The target is an Hpt domain-containing protein from unclassified Lachnospiraceae.

Target sequence: MTLREFYDKNGSLDSMMATIPSEAAILRLLGMLTKDETLEELKNAVEANDAPLAFRAAHTLKGTLMNLQITGVQKKASDVTEALRNASSVDEAAMLLPILEEDYHDMMEDLKELLASSAS

Starting minibinder: MPLDPDDTPEEKRDYVRANFPLLAELAYLIGKWWLGRSDDEAAGAPFSPAERRRRLRGFKRFAREFLRDYEEYLSPDDLRRLKRVFRRLAAAN

Every structure and outcome here comes from computational prediction, and none has been measured in an experiment.

## Round 1: positions 25 and 29

The binder's first helix gets isoleucine in place of both Glu25 and Leu29. The pair is predicted to be strongly deleterious, and the starting design remains the current lead.

In the lead, Glu25 lies against the target's Leu29 and Met32, while the binder's own Leu29 rests on target Ala25, Arg28 and Leu29. The variant cannot be placed reliably on the target. Isoleucine branches close to the backbone and may fit this surface poorly, but either swap could be responsible.

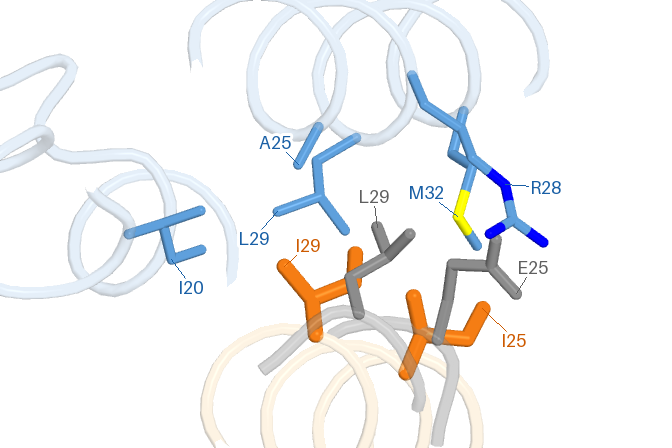
Isoleucine in place of binder Glu25 and Leu29, near target Ala25, Arg28, Leu29 and Met32, with old side chains gray, new ones orange and target residues blue. Only one of the repeated predictions is pictured each time, with dashes for its possible hydrogen bonds; the text counts only contacts that most of the models share.

## Round 2: positions 1 and 2

The binder's N-terminal loop takes phenylalanine in place of Met1 and glycine in place of Pro2. Predicted binding is improved, and this design becomes the current lead.

Met1 only grazes target Asn67, and Pro2 only grazes target Met66. Now the phenylalanine settles against the target's Thr19 and Asn67, and the glycine backbone forms a hydrogen bond with Asn67. Removing proline frees the backbone and gives it an amide hydrogen, which may be what allows the bond. The two swaps share the credit.

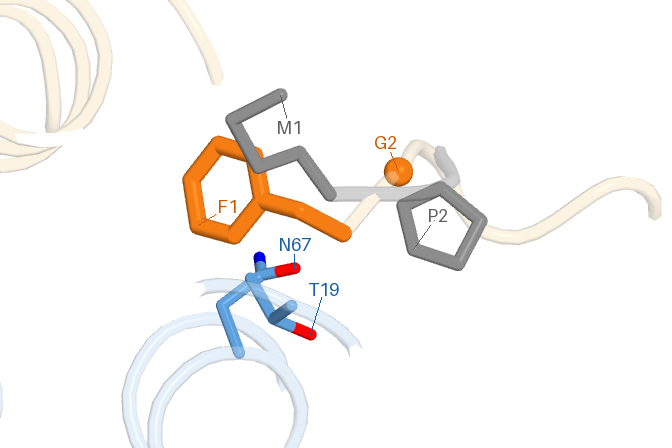
Phenylalanine in place of Met1 and glycine in place of Pro2, with target Thr19 and Asn67.

## Round 3: positions 4 and 33

With tyrosine in place of Asp4 and valine in place of Trp33, the design scores far below the current lead.

Asp4, in the N-terminal loop, forms a salt bridge with target Lys62. Tyrosine trades it for packing against the target's Lys62 and Met66, plus hydrogen bonds to Gln74 and the Lys62 backbone. Valine still reaches target Pro21, as the tryptophan does, but binder Tyr15 loses its bond to the backbone of target Gly63. The new contacts may be poor payment for a charge pair, though the much smaller residue at 33 could also matter.

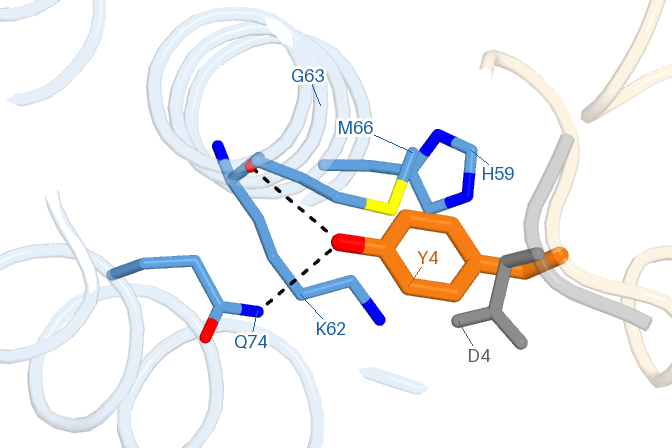
Tyrosine in place of Asp4, with target Lys62, Met66 and Gln74.

## Round 4: positions 4 and 21

Leucine in place of Asp4, together with methionine in place of Pro21, is predicted to weaken binding. Neither is kept.

The leucine leans on target Lys62 and Met66 but cannot pair with the lysine's charge. Position 21, in the first helix, only brushes target Met32 before and after. With both Asp4 replacements faring poorly, the lost salt bridge is a plausible common cause.

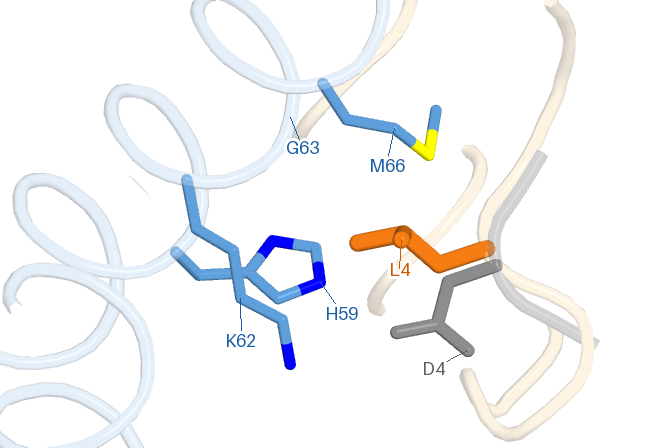
Leucine in place of Asp4, beside target Lys62 and Met66.

## Round 5: positions 1 and 24

This round puts proline in place of Phe1 and leucine in place of Ala24. The combination is predicted to be neutral, so the current lead stays.

Proline only skims target Thr19 and Asn67, where phenylalanine sits snugly, and position 24 has no lasting contact with the target in either form. That hints that the aromatic ring is dispensable.

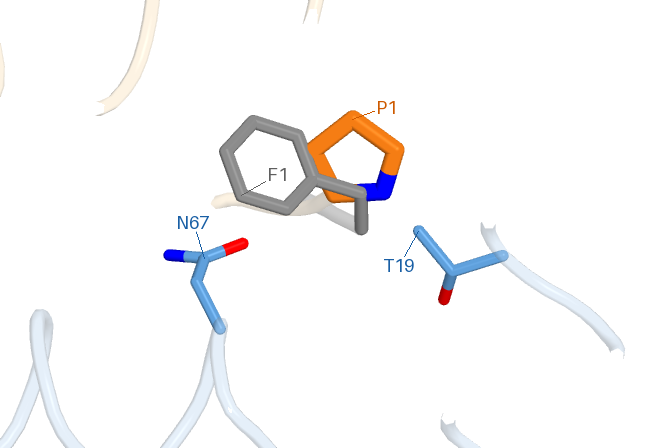
Proline in place of Phe1, near target Thr19 and Asn67.

## Round 6: positions 1 and 29

Next come tyrosine in place of Phe1 and aspartate in place of the binder's Leu29. Predicted binding is reduced, and both are dropped.

Tyrosine keeps target Thr19 but lets go of Asn67. The aspartate gains a salt bridge to target Arg28 and touches Ile20 and Ala25, while losing the leucine's contact with target Leu29. Binder Tyr15 also loses its bond to target Gly63. Putting a charge among nonpolar side chains may cost more than the salt bridge returns.

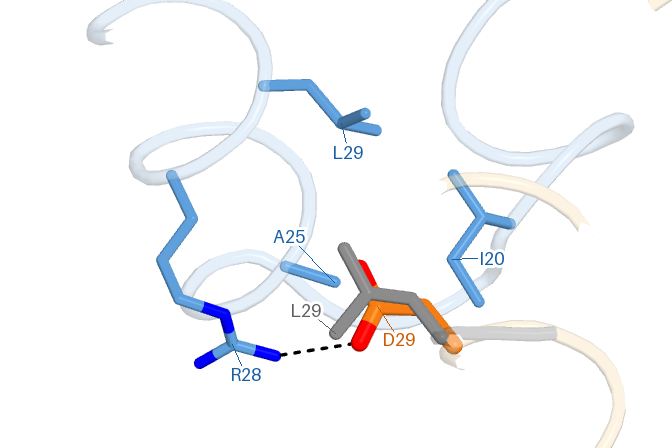
Aspartate in place of binder Leu29, with target Ile20, Ala25, Arg28 and Leu29.

## Round 7: positions 38 and 39

The loop after the binder's first helix receives leucine in place of Ser38 and valine in place of Asp39. Predicted binding is essentially unchanged, and the current lead stands.

In the lead, these residues only brush target Ser22 and Ala24, respectively. Leucine finds target Ala25, while valine makes no consistent contact. Extra hydrophobic bulk seems to earn little at this edge of the interface.

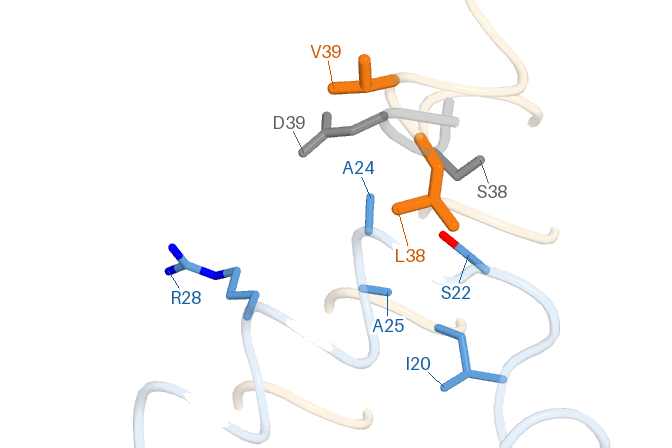
Leucine in place of Ser38 and valine in place of Asp39, near target Ser22, Ala24 and Ala25.

## Round 8: positions 19 and 29

A variant with isoleucine in place of Asn19 and proline in place of Leu29 scores below the current lead and is set aside.

Isoleucine cannot make Asn19's hydrogen bond to target Thr64, and proline retains only a glancing contact with target Arg28. The binder shifts, gaining some packing elsewhere but pulling its Glu25 off target Leu29 and Met32. Proline tends to distort a helix, which could explain the movement, although the lost hydrogen bond may contribute.

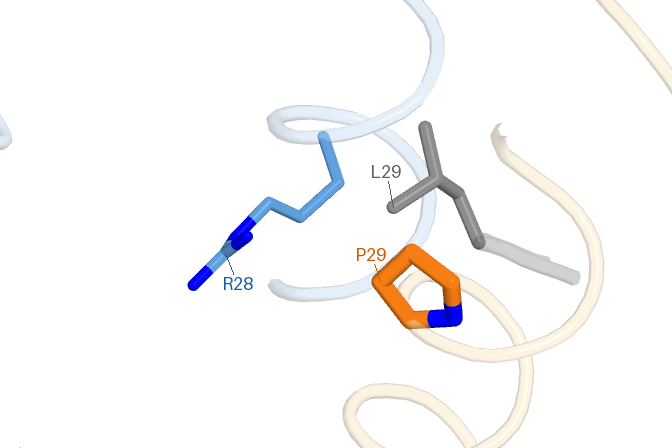
Proline in place of Leu29, near target Arg28, with the old binder laid onto the new pose.

## Round 9: positions 15 and 32

Histidine in place of Tyr15 and threonine in place of Lys32, both in the first helix, are predicted to diminish binding. The current lead is retained.

Histidine preserves the tyrosine's packing against target Gly63 and its hydrogen bond to Asn67, but not its bond to the Gly63 backbone. Binder Gly2 also loses its hold on target Asn67. Position 32 has no persistent target contact either way. The drop might reflect the loosened N-terminus or threonine's modest helix preference, and cannot be pinned on histidine alone.

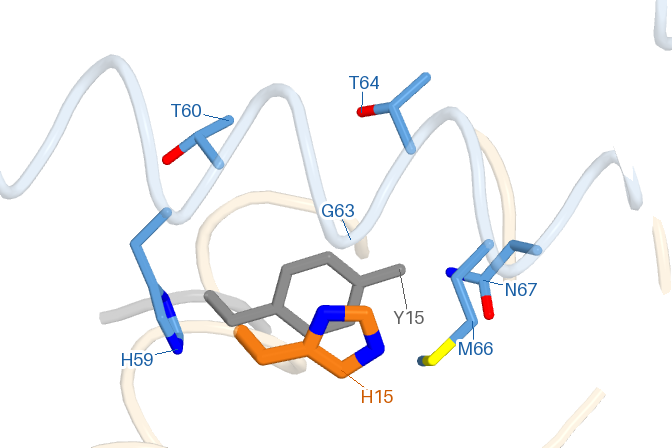
Histidine in place of Tyr15, with target Gly63 and Asn67.

## Round 10: positions 7 and 25

Here the binder has glutamate in place of Asp7 and leucine in place of Glu25. Predicted binding is sharply reduced, so neither carries forward.

Glutamate reproduces Asp7's packing and hydrogen bond with target His59. Leucine keeps target Leu29 and Met32 and adds Arg28, yet the binder's Leu29 loses that arginine, and the bonds from binder Gly2 to target Asn67 and Tyr15 to target Gly63 disappear. An acid may simply suit the neighborhood of Arg28 better than a hydrocarbon does.

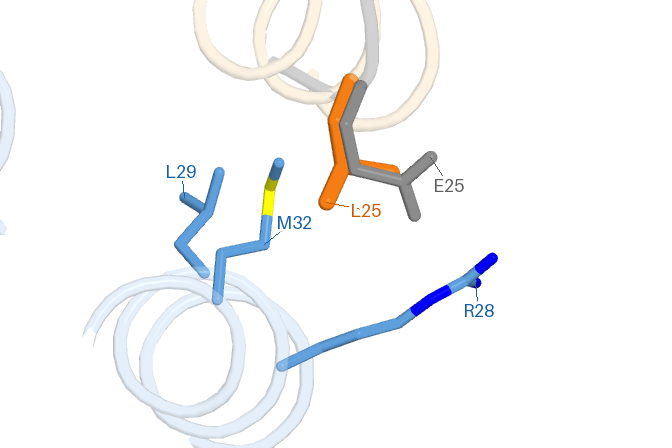
Leucine in place of Glu25, with target Arg28, Leu29 and Met32.

## Round 11: positions 1 and 2

Tyrosine in place of Phe1, with threonine in place of Gly2, is predicted to be neutral. The current lead is unchanged.

Tyrosine makes only light contact with target Thr19 and Asn67, while threonine preserves the backbone hydrogen bond to Asn67. A backbone bond need not depend on glycine, which probably explains the tolerance. The result also points toward the aspartate, more than the tyrosine, as the trouble in round 6.

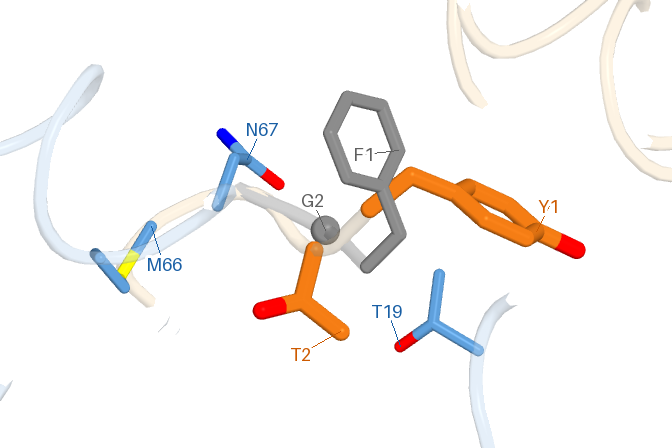
Tyrosine in place of Phe1 and threonine in place of Gly2, near target Thr19 and Asn67.

## Round 12: positions 3 and 25

Arginine in place of Leu3 and lysine in place of Glu25 are predicted to weaken binding greatly. Both are discarded.

In the lead, Leu3 just grazes target Met66, and Glu25 covers target Leu29 and Met32. The variant has no dependable bound structure to inspect. Repulsion between the lysine and target Arg28 is one reasonable guess.

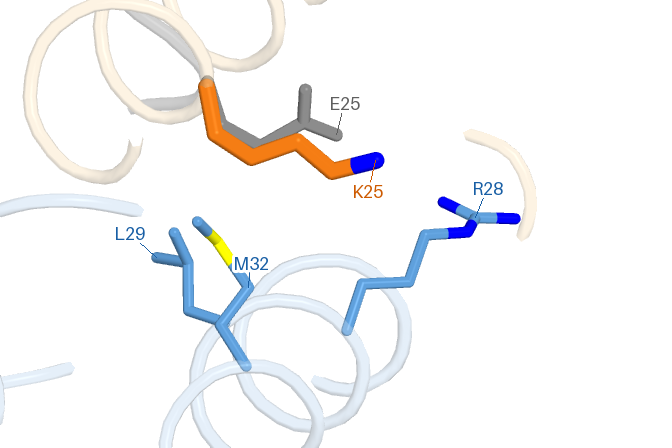
Lysine in place of Glu25, with target Arg28, Leu29 and Met32.

## Round 13: positions 3 and 25

The same positions take asparagine in place of Leu3 and glycine in place of Glu25. This design scores far below the current lead and is not kept.

Again no convincing complex emerges. Glycine offers neither charge nor a side chain for target Leu29 and Met32, and it tends to destabilize helices. Branched, nonpolar, positive and minimal replacements have all fared badly at 25, suggesting that glutamate matters, although each came with a second swap.

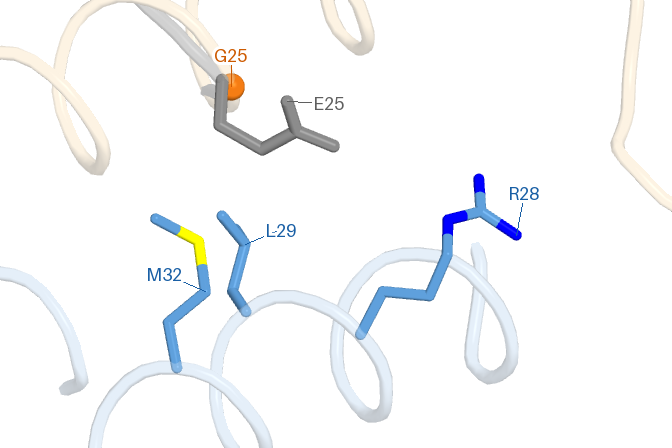
Glycine in place of Glu25, with target Arg28, Leu29 and Met32.

## Round 14: positions 26 and 88

Alanine in place of Leu26, along with glutamate in place of Arg88, is predicted to strengthen binding. The current lead now includes both.

Leu26, in the first helix, touches target Thr19 and Leu29, whereas alanine keeps only Leu29. Its neighbors adjust: binder Phe1 reaches target Ile20 and Leu29, and binder Leu22 leaves target Thr64 for Leu29. The smaller side chain may give them room. Position 88, in the third helix, has no stable target contact, but its charge reversal could help indirectly, so the credit remains shared.

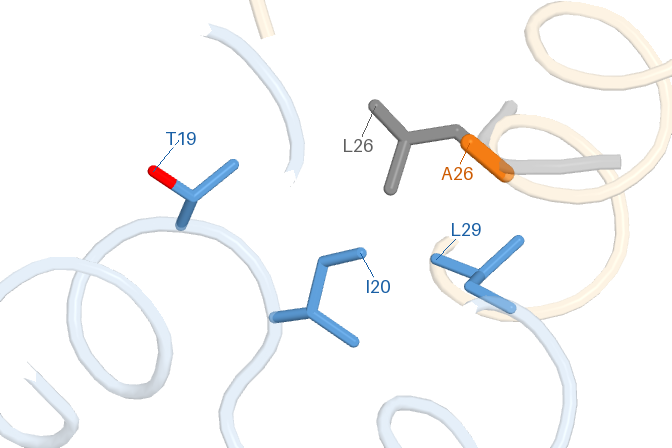
Alanine in place of Leu26, with target Thr19, Ile20 and Leu29.

## Round 15: positions 11 and 39

With valine in place of Glu11 and proline in place of Asp39, predicted binding is greatly reduced, and the current lead holds.

Glu11, in the first helix, rests against target Phe55 and forms a salt bridge with Arg85. Valine touches target Phe55 and His59 but has no charge. Binder Asp7 takes over the pairing with Arg85, while the bonds from Gly2 to target Asn67 and Tyr15 to target Gly63 vanish. Position 39 stays peripheral, making Glu11 the likelier loss, though proline could also disturb its loop.

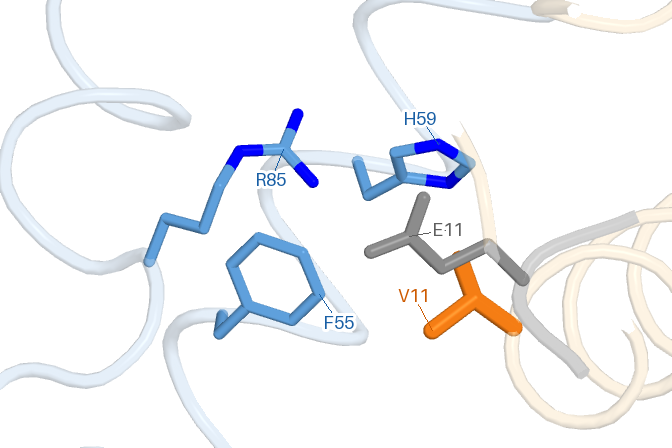
Valine in place of Glu11, with target Phe55, His59 and Arg85.

## Round 16: positions 1 and 18

Arginine in place of Phe1 plus serine in place of Ala18 is predicted to be deleterious. Neither swap is adopted.

Arginine gives up the phenylalanine's contacts with target Thr19, Ile20, Leu29 and Asn67. Serine turns a faint touch on target Thr60 into a hydrogen bond, while binder Glu11 slips off target Phe55. A charge may be unwelcome at the partly nonpolar spot by position 1, or serine may suit the helix less well than alanine.

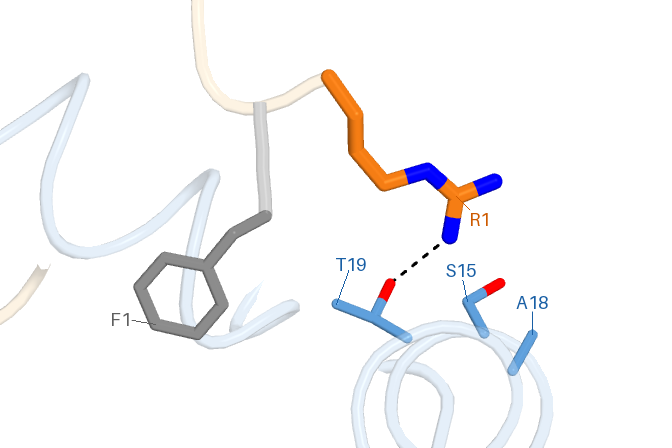
Arginine in place of Phe1, near target Ser15, Ala18 and Thr19, with the old binder laid onto the new pose.

## Round 17: positions 1 and 34

This variant carries methionine in place of Phe1 and leucine in place of Trp34. It scores about level with the current lead, which stays.

Of the phenylalanine's target partners, methionine keeps only Asn67. Position 34 makes no regular contact before or after, and binder Leu22 picks up target Leu68. Since the original methionine returns at no apparent cost, the gain in round 2 may owe more to removing Pro2.

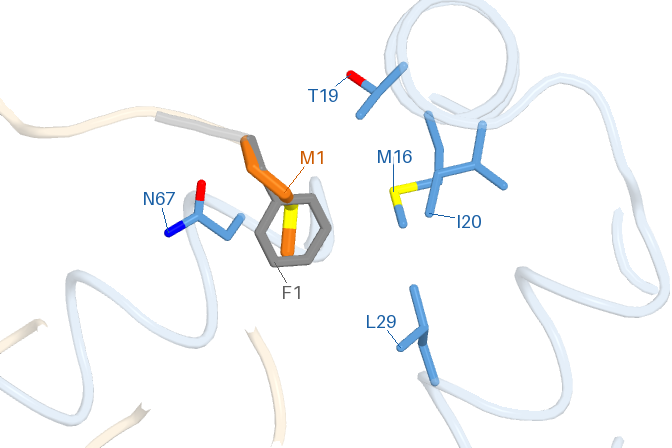
Methionine in place of Phe1, with target Thr19, Ile20, Leu29 and Asn67.

## Round 18: positions 15 and 21

Asparagine in place of Tyr15 and aspartate in place of Pro21 leave predicted binding about the same, and they are not carried forward.

Tyr15 lies over target Thr60 and Gly63, with hydrogen bonds to Asn67 and the Gly63 backbone. The shorter asparagine instead nestles against target His59 and bonds to its backbone. Position 21 still only skims target Met32. Fresh packing by binder Asp4, Glu11 and Ala18 may offset what is lost.

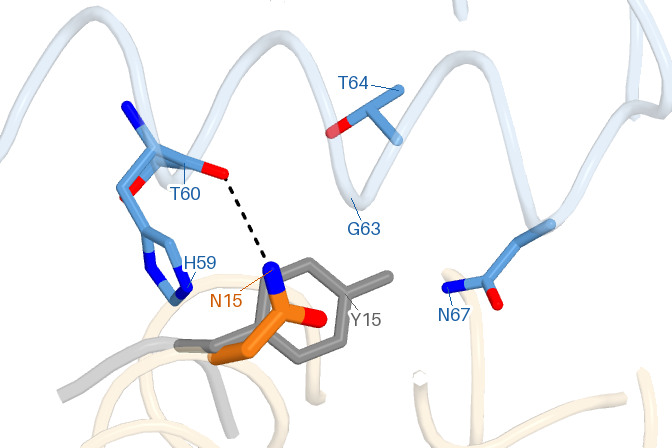
Asparagine in place of Tyr15, with target His59, Thr60, Gly63 and Asn67.

## Round 19: positions 1 and 15

Leucine in place of both Phe1 and Tyr15 is predicted to be neutral, leaving the current lead as it is.

Leu1 retains only target Asn67. Leu15 covers target Thr60 and Gly63 without any of the tyrosine's hydrogen bonds. Those bonds therefore look dispensable, and their loss alone is unlikely to explain the earlier drops.

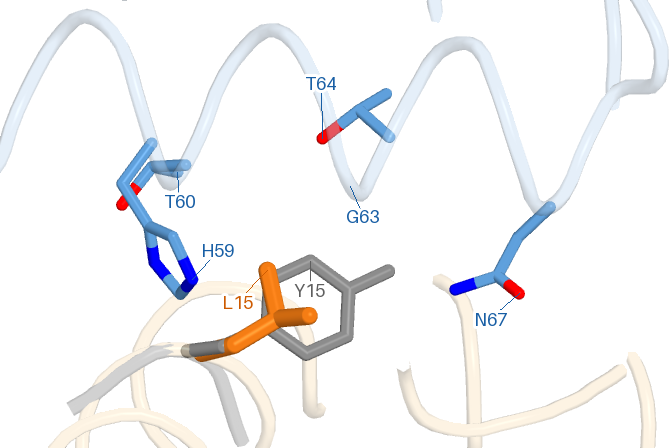
Leucine in place of Tyr15, with target Thr60, Gly63 and Asn67.

## What this target wants

The best design is the one from round 14, which scores far above the start and has a confidently predicted interface. It carries phenylalanine in place of Met1, glycine in place of Pro2, alanine in place of Leu26 and glutamate in place of Arg88.

Final sequence: FGLDPDDTPEEKRDYVRANFPLLAEAAYLIGKWWLGRSDDEAAGAPFSPAERRRRLRGFKRFAREFLRDYEEYLSPDDLRRLKRVFRELAAAN

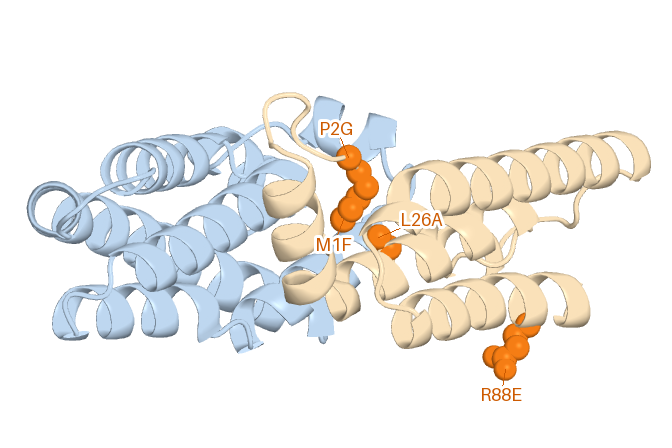
The final complex, with the target pale blue, the binder pale orange and the side chains that differ from the start as orange spheres.

Because swaps came in pairs, lessons about single positions are inferences. The predictions favor acidic binder residues facing the target's positive charges: Asp4 with Lys62, Glu11 with Arg85, and Glu25, which forms a salt bridge with Arg28 in the final model while covering Leu29 and Met32. Every variant that replaces one of these scores lower, even when it adds packing.

Around target Leu29, they favor nonpolar residues, with leucine at binder position 29 and, as paired with Glu88, a small alanine at 26. At position 2 they favor a backbone able to bond to target Asn67, which glycine and threonine both supply. The final interface also includes binder Asp7 with target His59, Asp14 with Arg56, Asn19 with Thr64, Ile30 with Ile20, Trp33 with Pro21 and Asp40 with Ser22, though their individual worth is untested.

Positions 1 and 15 accept several uncharged side chains, and hydrophobic additions at 24, 38 and 39 bring no predicted gain. The changes to avoid are removing the key acids, putting isoleucine, aspartate or proline at 29 and, more tentatively, placing arginine at 1.